Biochemist: An arginine on one of the target's loops meets a binder helix through both packing and a salt bridge. The target is an antibiotic biosynthesis monooxygenase domain protein from Anoxybacillus: MLLKRIKCGVFPEQKRRFSFAQEQWQELKAISGFLQQIGGWNVNDANEAYIFSFWENQSAYEAFMKRDHDGIMAKNNQRGTYHRLAVDLYMKASPNDDTFSIMEMLGKSNALHVWERCEPLSGSWSAKEFISFQHLHDHRRLLIVPAMPLTDSDGTTVAIEESWTTFRFMEGEET

The starting minibinder is: MTITELLQALAKAESEEELDAARQQYKEEMEAENGGGLSIEVEIPSAYVKEILTEEKQDAFTDFIDNWGGN

Backbone model:
Amino acid sequence: MLLKRIKCGVFPEQKRRFSFAQEQWQELKAISGFLQQIGGWNVNDANEAYIFSFWENQSAYEAFMKRDHDGIMAKNNQRGTYHRLAVDLYMKASPNDDTFSIMEMLGKSNALHVWERCEPLSGSWSAKEFISFQHLHDHRRLLIVPAMPLTDSDGTTVAIEESWTTFRFMEGEET
Amino acid sequence: MTITELLQALAKAESEEELDAARQQYKEEMEAENGGGLSIEVEIPSAYVKEILTEEKQDAFTDFIDNWGGN
Repeated sequence: MLLKRIKCGVFPEQKRRFSFAQEQWQELKAISGFLQQIGGWNVNDANEAYIFSFWENQSAYEAFMKRDHDGIMAKNNQRGTYHRLAVDLYMKASPNDDTFSIMEMLGKSNALHVWERCEPLSGSWSAKEFISFQHLHDHRRLLIVPAMPLTDSDGTTVAIEESWTTFRFMEGEET
Repeated sequence: MTITELLQALAKAESEEELDAARQQYKEEMEAENGGGLSIEVEIPSAYVKEILTEEKQDAFTDFIDNWGGN
């Protein structure tokens, strides 16, 4: 499972345009290897948007970027809404979690709690439900906890915008 | 090449070839530092962009950023 994490610093006066454009990604439903896209606003920075795009593997993501991405971006009219862009690619590091269960859990969440770390996980993390991702380029790990913040962490809480959510019909569509 | 140096090169460019060369050089240098585009980070100096670029060049610049990694 590949994760594309996007952070955008959005102009305050452009938040509605940004949000509307982010609602127009339904074409992802038909793209081979797409799983889910979710996102929302950082609770501690109301102008910072987070987007999490989940793919079956890196090859599916790369095919999407080559064939489909630019056409969808052009139609969504998101141009000029943000002044900062950060994109990072991760691979799922937790082999014990079922893909279907992960996508269902994330699709039901009203908030995501996320941490980026370069260090090995401490014992306090072993007792917590989280999804772990390894950065494709460096030693960074991204930890995602749906439902509850970790009180002993400097992580980020993302308030999910339900209208930004796109599923590949995870609830039995793969017929 | 920094984002400021890119914007100065775009402002001076007199052809599509010069615009493309500047954007491609910036992209290649940033990707070489960040694992072939597996990590992208850009801070746009928006006031400076509006000051030195024409509207047409501003639109082309934001399209370049969007297509590089937006979603």

How do they fit together?

Structural biologist: That arginine is Arg79. The binder's fourth helix lies against it and Tyr82, while binder residues 38 to 44 pair backbones with the target strand from His83 to Leu89. Every structure here, and every gain or loss of binding, is computed rather than measured. Each variant is compared with the reference, the best design so far.

Biochemist: What does Leu38Ser/Ile44Glu/Gly69Lys do to affinity?

Structural biologist: It sharply reduces predicted affinity, leaving no reliable binding pose. Binder Leu38 and Ile44 originally rest against target Leu136, His137 and His83. Polar replacements may spoil that packing, and lysine may clash with target Lys4, but the effects cannot be separated.

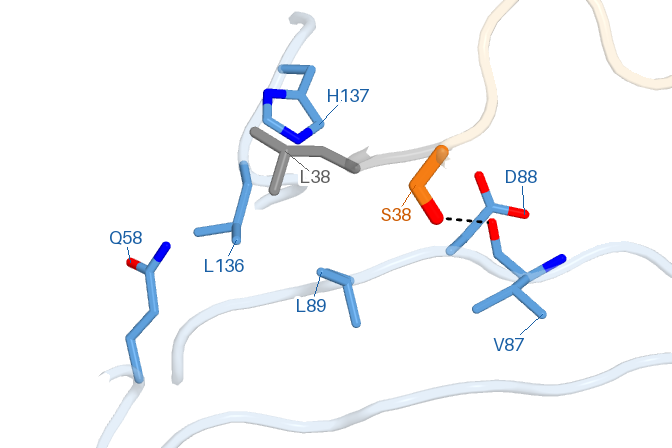
Leu38Ser near target Leu89, Leu136 and His137, with the old side chain gray, the new one orange and target residues blue. The close-ups each come from a single predicted structure, whose polar contacts are dashed; only those that persist from model to model count as bonds in the text.

Biochemist: Glu43Asn/Asp66Phe/Asn71Tyr: gain, loss or wash?

Structural biologist: A large predicted loss, with no dependable pose. All three original side chains donate or accept hydrogen bonds: Glu43 with target His83, Asp66 with Tyr82, and Asn71 with Gln37. Lost polar contacts or aromatic bulk could be responsible.

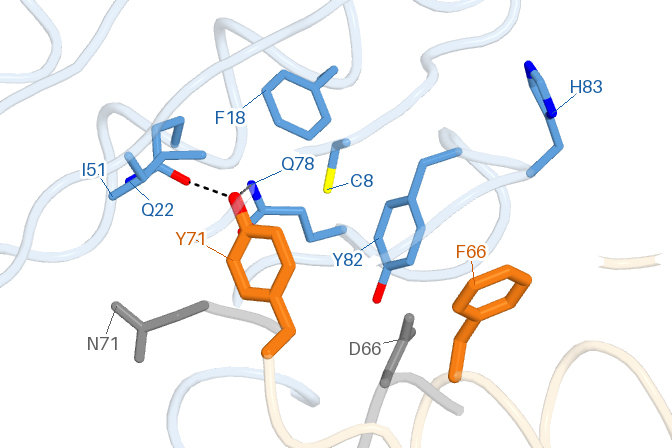
Asn71Tyr and Asp66Phe with target Gln22, Ile51 and Tyr82.

Biochemist: Could Leu38Tyr/Glu41Asn cost the binder some grip?

Structural biologist: No, the modelled grip tightens, and this becomes the reference. Tyr38, in the loop before the strand, keeps leucine's contacts and adds a hydrogen bond to target Gln58. Position 41 only grazes the target either way. The new bond may help, though neither mutation is isolated.

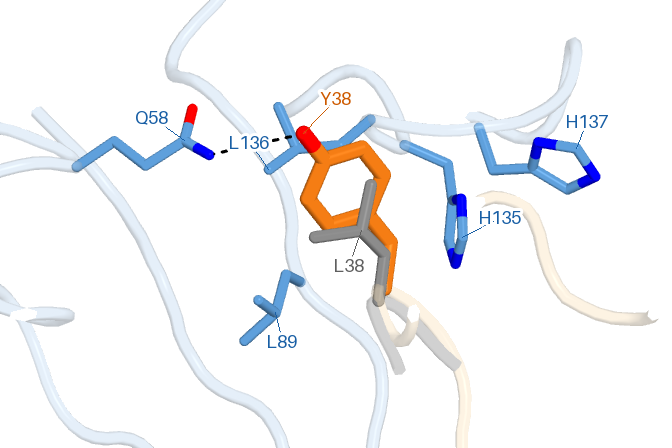
Leu38Tyr with target Gln58, Leu136 and His137.

Biochemist: What is the verdict on Tyr38Leu/Ala47Asp/Gly69Leu?

Structural biologist: Neutral; predicted binding is about flat, so the reference stays. Leu38 gives up the Gln58 bond. Leu69, on the fourth helix, trades glycine's backbone hydrogen bond to target Lys4 for packing against Leu85 and Val87. Position 47 has no stable contact. Gains and losses may cancel.

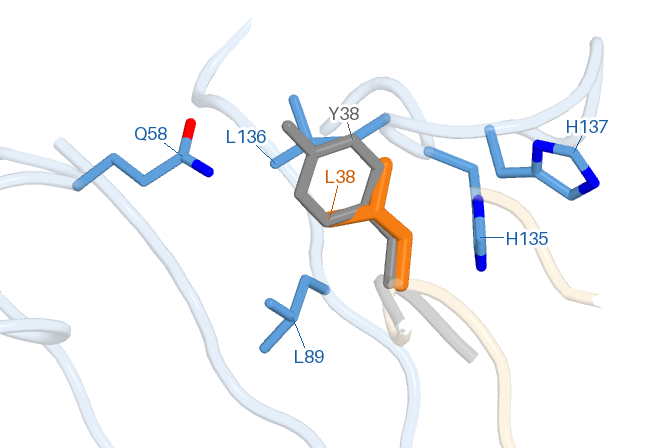
Tyr38Leu with target Gln58, Leu89 and Leu136.

Biochemist: How does Ser46Gly affect affinity?

Structural biologist: Predicted affinity falls. Ser46, on the third helix, brushes target Phe11 and His83; glycine loses those contacts, and binder Glu43 stops packing against Arg84. Glycine's flexibility may also unsettle the helix.

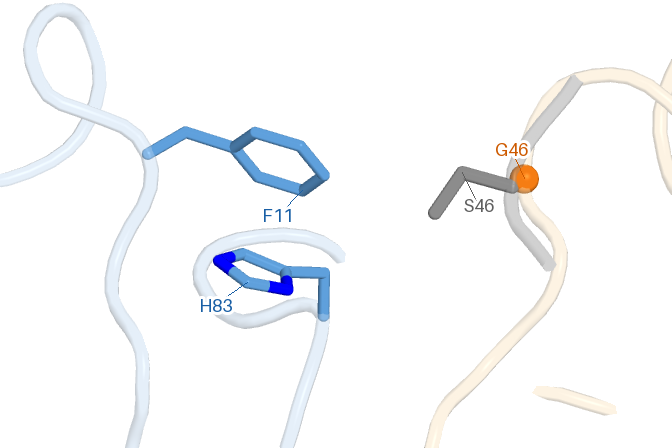
Ser46Gly with target Phe11 and His83.

Biochemist: A quick check on Asn41Thr: gain, loss or wash?

Structural biologist: A computed wash, so Asn41 stays. Threonine suits strands but, like asparagine, only skims target Leu85 and Ala86. Binder Glu43 loses its His83 and Arg84 contacts without apparent cost.

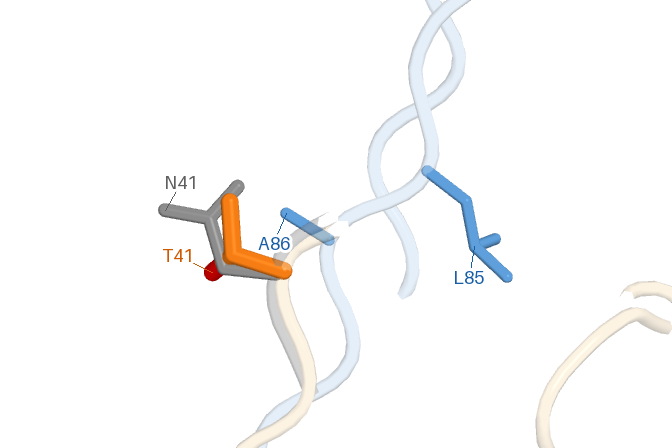
Asn41Thr with target Leu85 and Ala86.

Biochemist: Could Asn34Phe/Ser39Asp/Gly69Ile loosen the grip?

Structural biologist: Yes, greatly, in the prediction. On the strand, Ser39 hydrogen-bonds to target Asp88. Asp39 gains a salt bridge to Arg140 but sits near Asp88 and Asp138, so repulsion is a plausible cause. Phe34 loses a faint His137 contact, and Ile69 swaps the Lys4 bond for packing on Leu85; either could contribute.

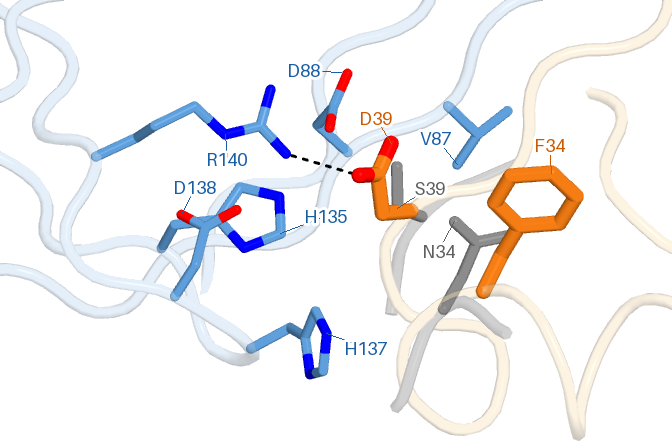
Ser39Asp and Asn34Phe with target Asp88, His137, Asp138 and Arg140.

Biochemist: What verdict would you give Asp63Thr/Asp66Glu/Asn67Tyr?

Structural biologist: Strongly unfavourable for predicted binding. Along the fourth helix, Thr63 replaces a salt bridge to target Arg79 with a hydrogen bond and packing. The longer Glu66 bonds to the Arg79 backbone instead of Tyr82, while Tyr67 still lies against Asp70. The original polar pairings probably fit better, though no mutation is tested alone.

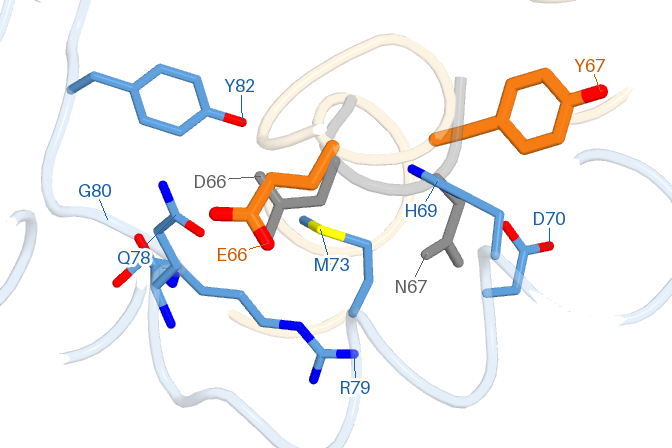
Asp66Glu and Asn67Tyr with target Asp70, Arg79 and Tyr82.

Biochemist: What does Glu43Ser/Asp59Tyr do to affinity?

Structural biologist: Predicted affinity plunges, and no convincing pose emerges. Both mutations remove an acid beside a target arginine: Glu43 lies against Arg84, and Asp59, on the fourth helix, forms a salt bridge with Arg79. Either charge could matter.

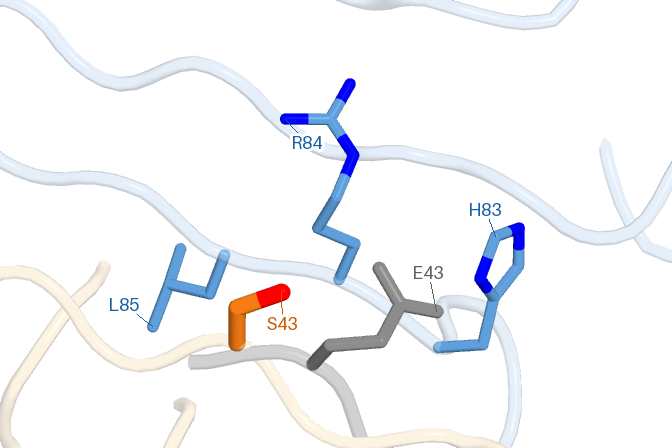
Glu43Ser with target His83, Arg84 and Leu85.

Biochemist: And Glu43Gln alone: gain, loss or wash?

Structural biologist: A large computed loss, again without a trustworthy pose. Glutamine nearly matches glutamate in shape and can still form hydrogen bonds, but is neutral. That suggests negative charge matters beside target His83 and Arg84, consistent with the asparagine and serine variants.

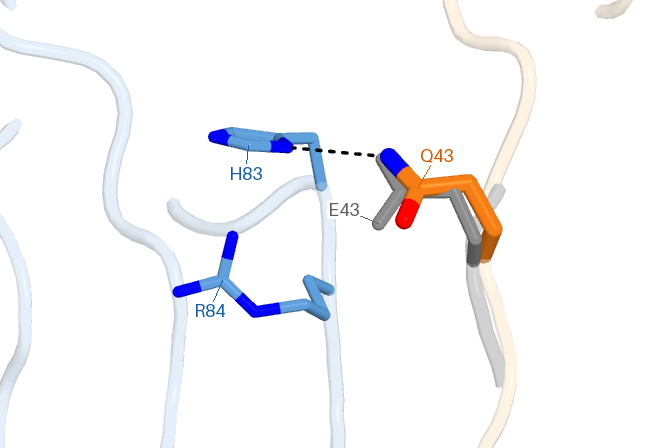
Glu43Gln with target His83 and Arg84.

Biochemist: Could Asn34Thr/Ser46Ala/Asp59Asn weaken the binder's hold?

Structural biologist: Yes, the predicted hold is far weaker, and the binder cannot be reliably placed. Asn34 and Ser46 make only light contacts in the reference, whereas Asn59 removes the charge paired with target Arg79. That is my suspect, though the other mutations may share the blame.

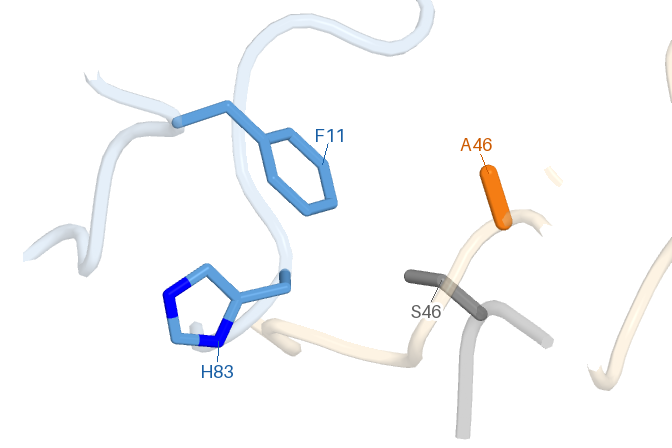
Ser46Ala near target Phe11 and His83, with the variant laid onto the reference's pose.

Biochemist: Your verdict on Glu43Asp/Thr62His/Gly69Leu?

Structural biologist: Favourable; predicted binding rises, and all three enter the reference. Asp43 loses the His83 hydrogen bond but keeps an acid against target Arg84. His62 extends threonine's Arg79 packing to Gly80. Leu69 exchanges the Lys4 bond for nonpolar contact with Leu85 and Val87. Broader packing may explain the gain, but Leu69 also appeared in a neutral variant, so the credit stays with the combination.

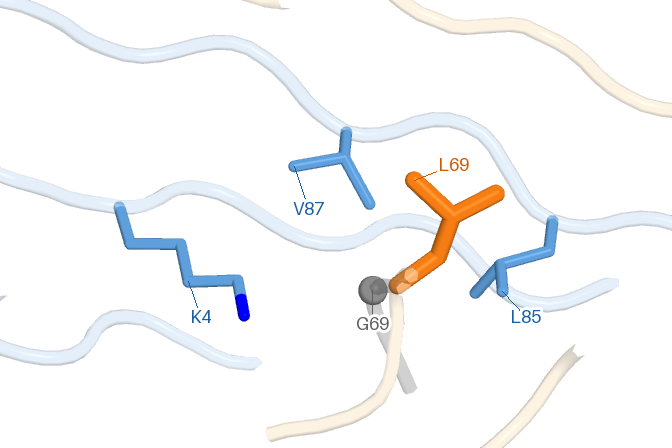
Gly69Leu with target Lys4, Leu85 and Val87.

Biochemist: What happens to affinity with Ile44Val?

Structural biologist: It drops steeply in the prediction. Just past the strand, valine keeps the backbone bond and packing with target His83 but no longer reaches Tyr82. Binder Ile65 loses Tyr82 too, suggesting that one extra carbon holds a small hydrophobic cluster together.

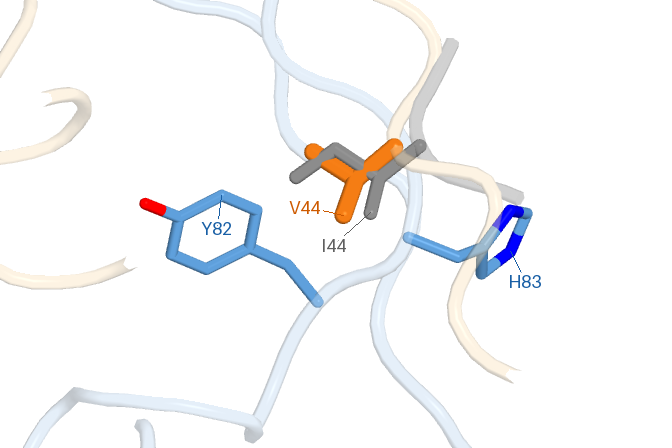
Ile44Val with target Tyr82 and His83.

Biochemist: Glu16Asp/Tyr38Leu/Asn41Glu: gain, loss or wash?

Structural biologist: A predicted wash, so the reference stands. Position 16, on the second helix, has no lasting target contact. Leu38 keeps its packing but loses the Gln58 bond, while Glu41 settles against target Ala86. That bond is apparently dispensable here, or its loss is offset.

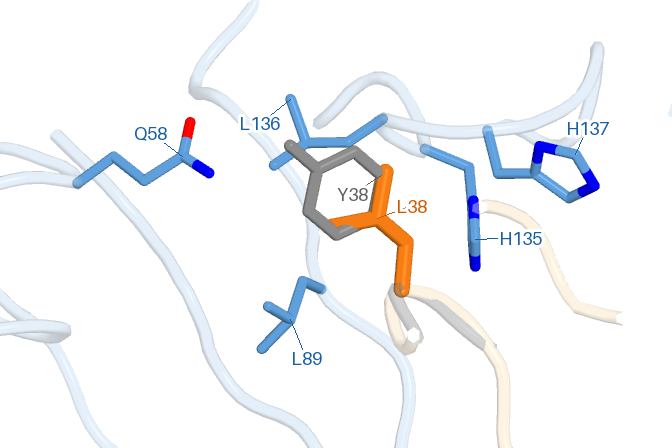
Tyr38Leu with target Gln58, Leu89 and His137.

Biochemist: Could Asn41Glu/Ser46Gln/His62Tyr cost any grip?

Structural biologist: No, the computed grip stays about the same, and none is carried forward. Glu41 again meets target Ala86, Gln46 takes over serine's contact with Phe11, and Tyr62 covers Arg79 and Gly80 as histidine does. Positions 46 and 62 seem to tolerate these larger side chains.

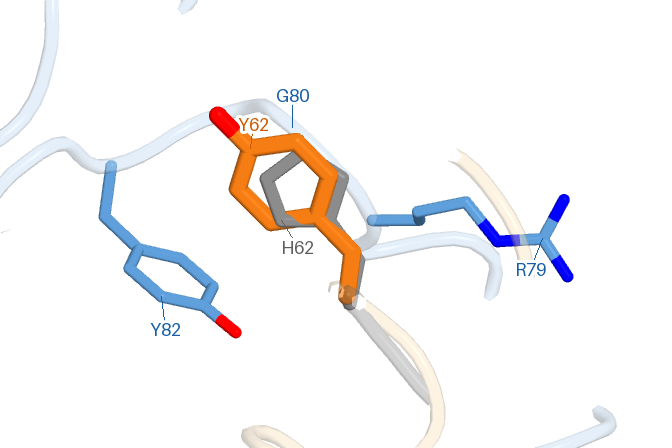
His62Tyr with target Arg79, Gly80 and Tyr82.

Biochemist: What is your verdict on Asn41Val?

Structural biologist: Favourable; predicted binding goes up, making this the reference. Where asparagine grazes the target strand, valine packs against Ala86, and binder Asp43 gains a salt bridge with Arg84. Glutamate also reaches Ala86, and threonine is similarly branched, yet their variants are neutral. I infer that being both nonpolar and strand-favouring is what helps.

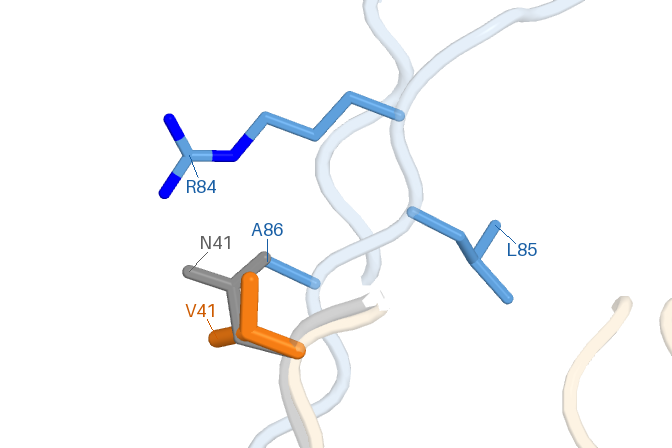
Asn41Val with target Arg84, Leu85 and Ala86.

Biochemist: Which design is best overall?

Structural biologist: That one, carrying Leu38Tyr/Glu41Val/Glu43Asp/Thr62His/Gly69Leu relative to the start. It is predicted to bind far better, with a confidently modelled interface. Its sequence is: MTITELLQALAKAESEEELDAARQQYKEEMEAENGGGYSIVVDIPSAYVKEILTEEKQDAFHDFIDNWLGN

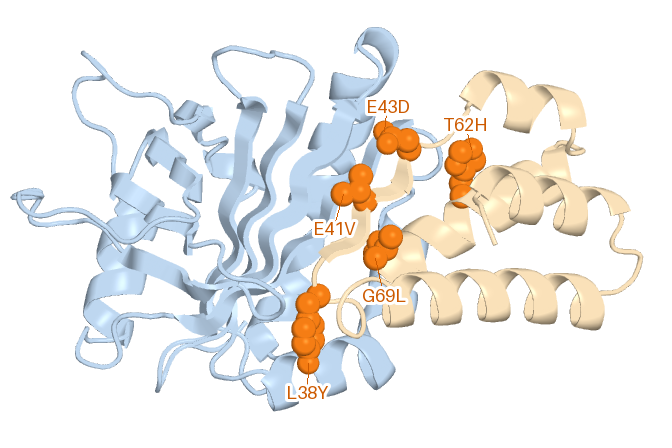
The whole final complex, with the target pale blue, the binder pale orange and side chains that differ from the start as orange spheres.

Biochemist: So what does this target want from a binder?

Structural biologist: The predictions favour backbone pairing through binder positions 38, 40, 42 and 44. The best single-mutation evidence supports valine at 41 over target Ala86, an acid at 43 beside Arg84, and isoleucine at 44 reaching Tyr82. Combined mutations suggest tyrosine or leucine at 38 against Leu136 and His137, and serine at 39 beside Asp88.

On the fourth helix, they favour aspartates at 59 and 63 for Arg79, histidine or tyrosine at 62, Asp66 bonding to Tyr82, and leucine at 69 against Leu85 and Val87. Terminal Asn71 keeps hydrogen bonds to Gln22 and Gln37. The predictions argue against neutralising 43, shortening 44 or putting glycine at 46, and more tentatively against removing the acids around Arg79 or adding one beside Asp88 and Asp138.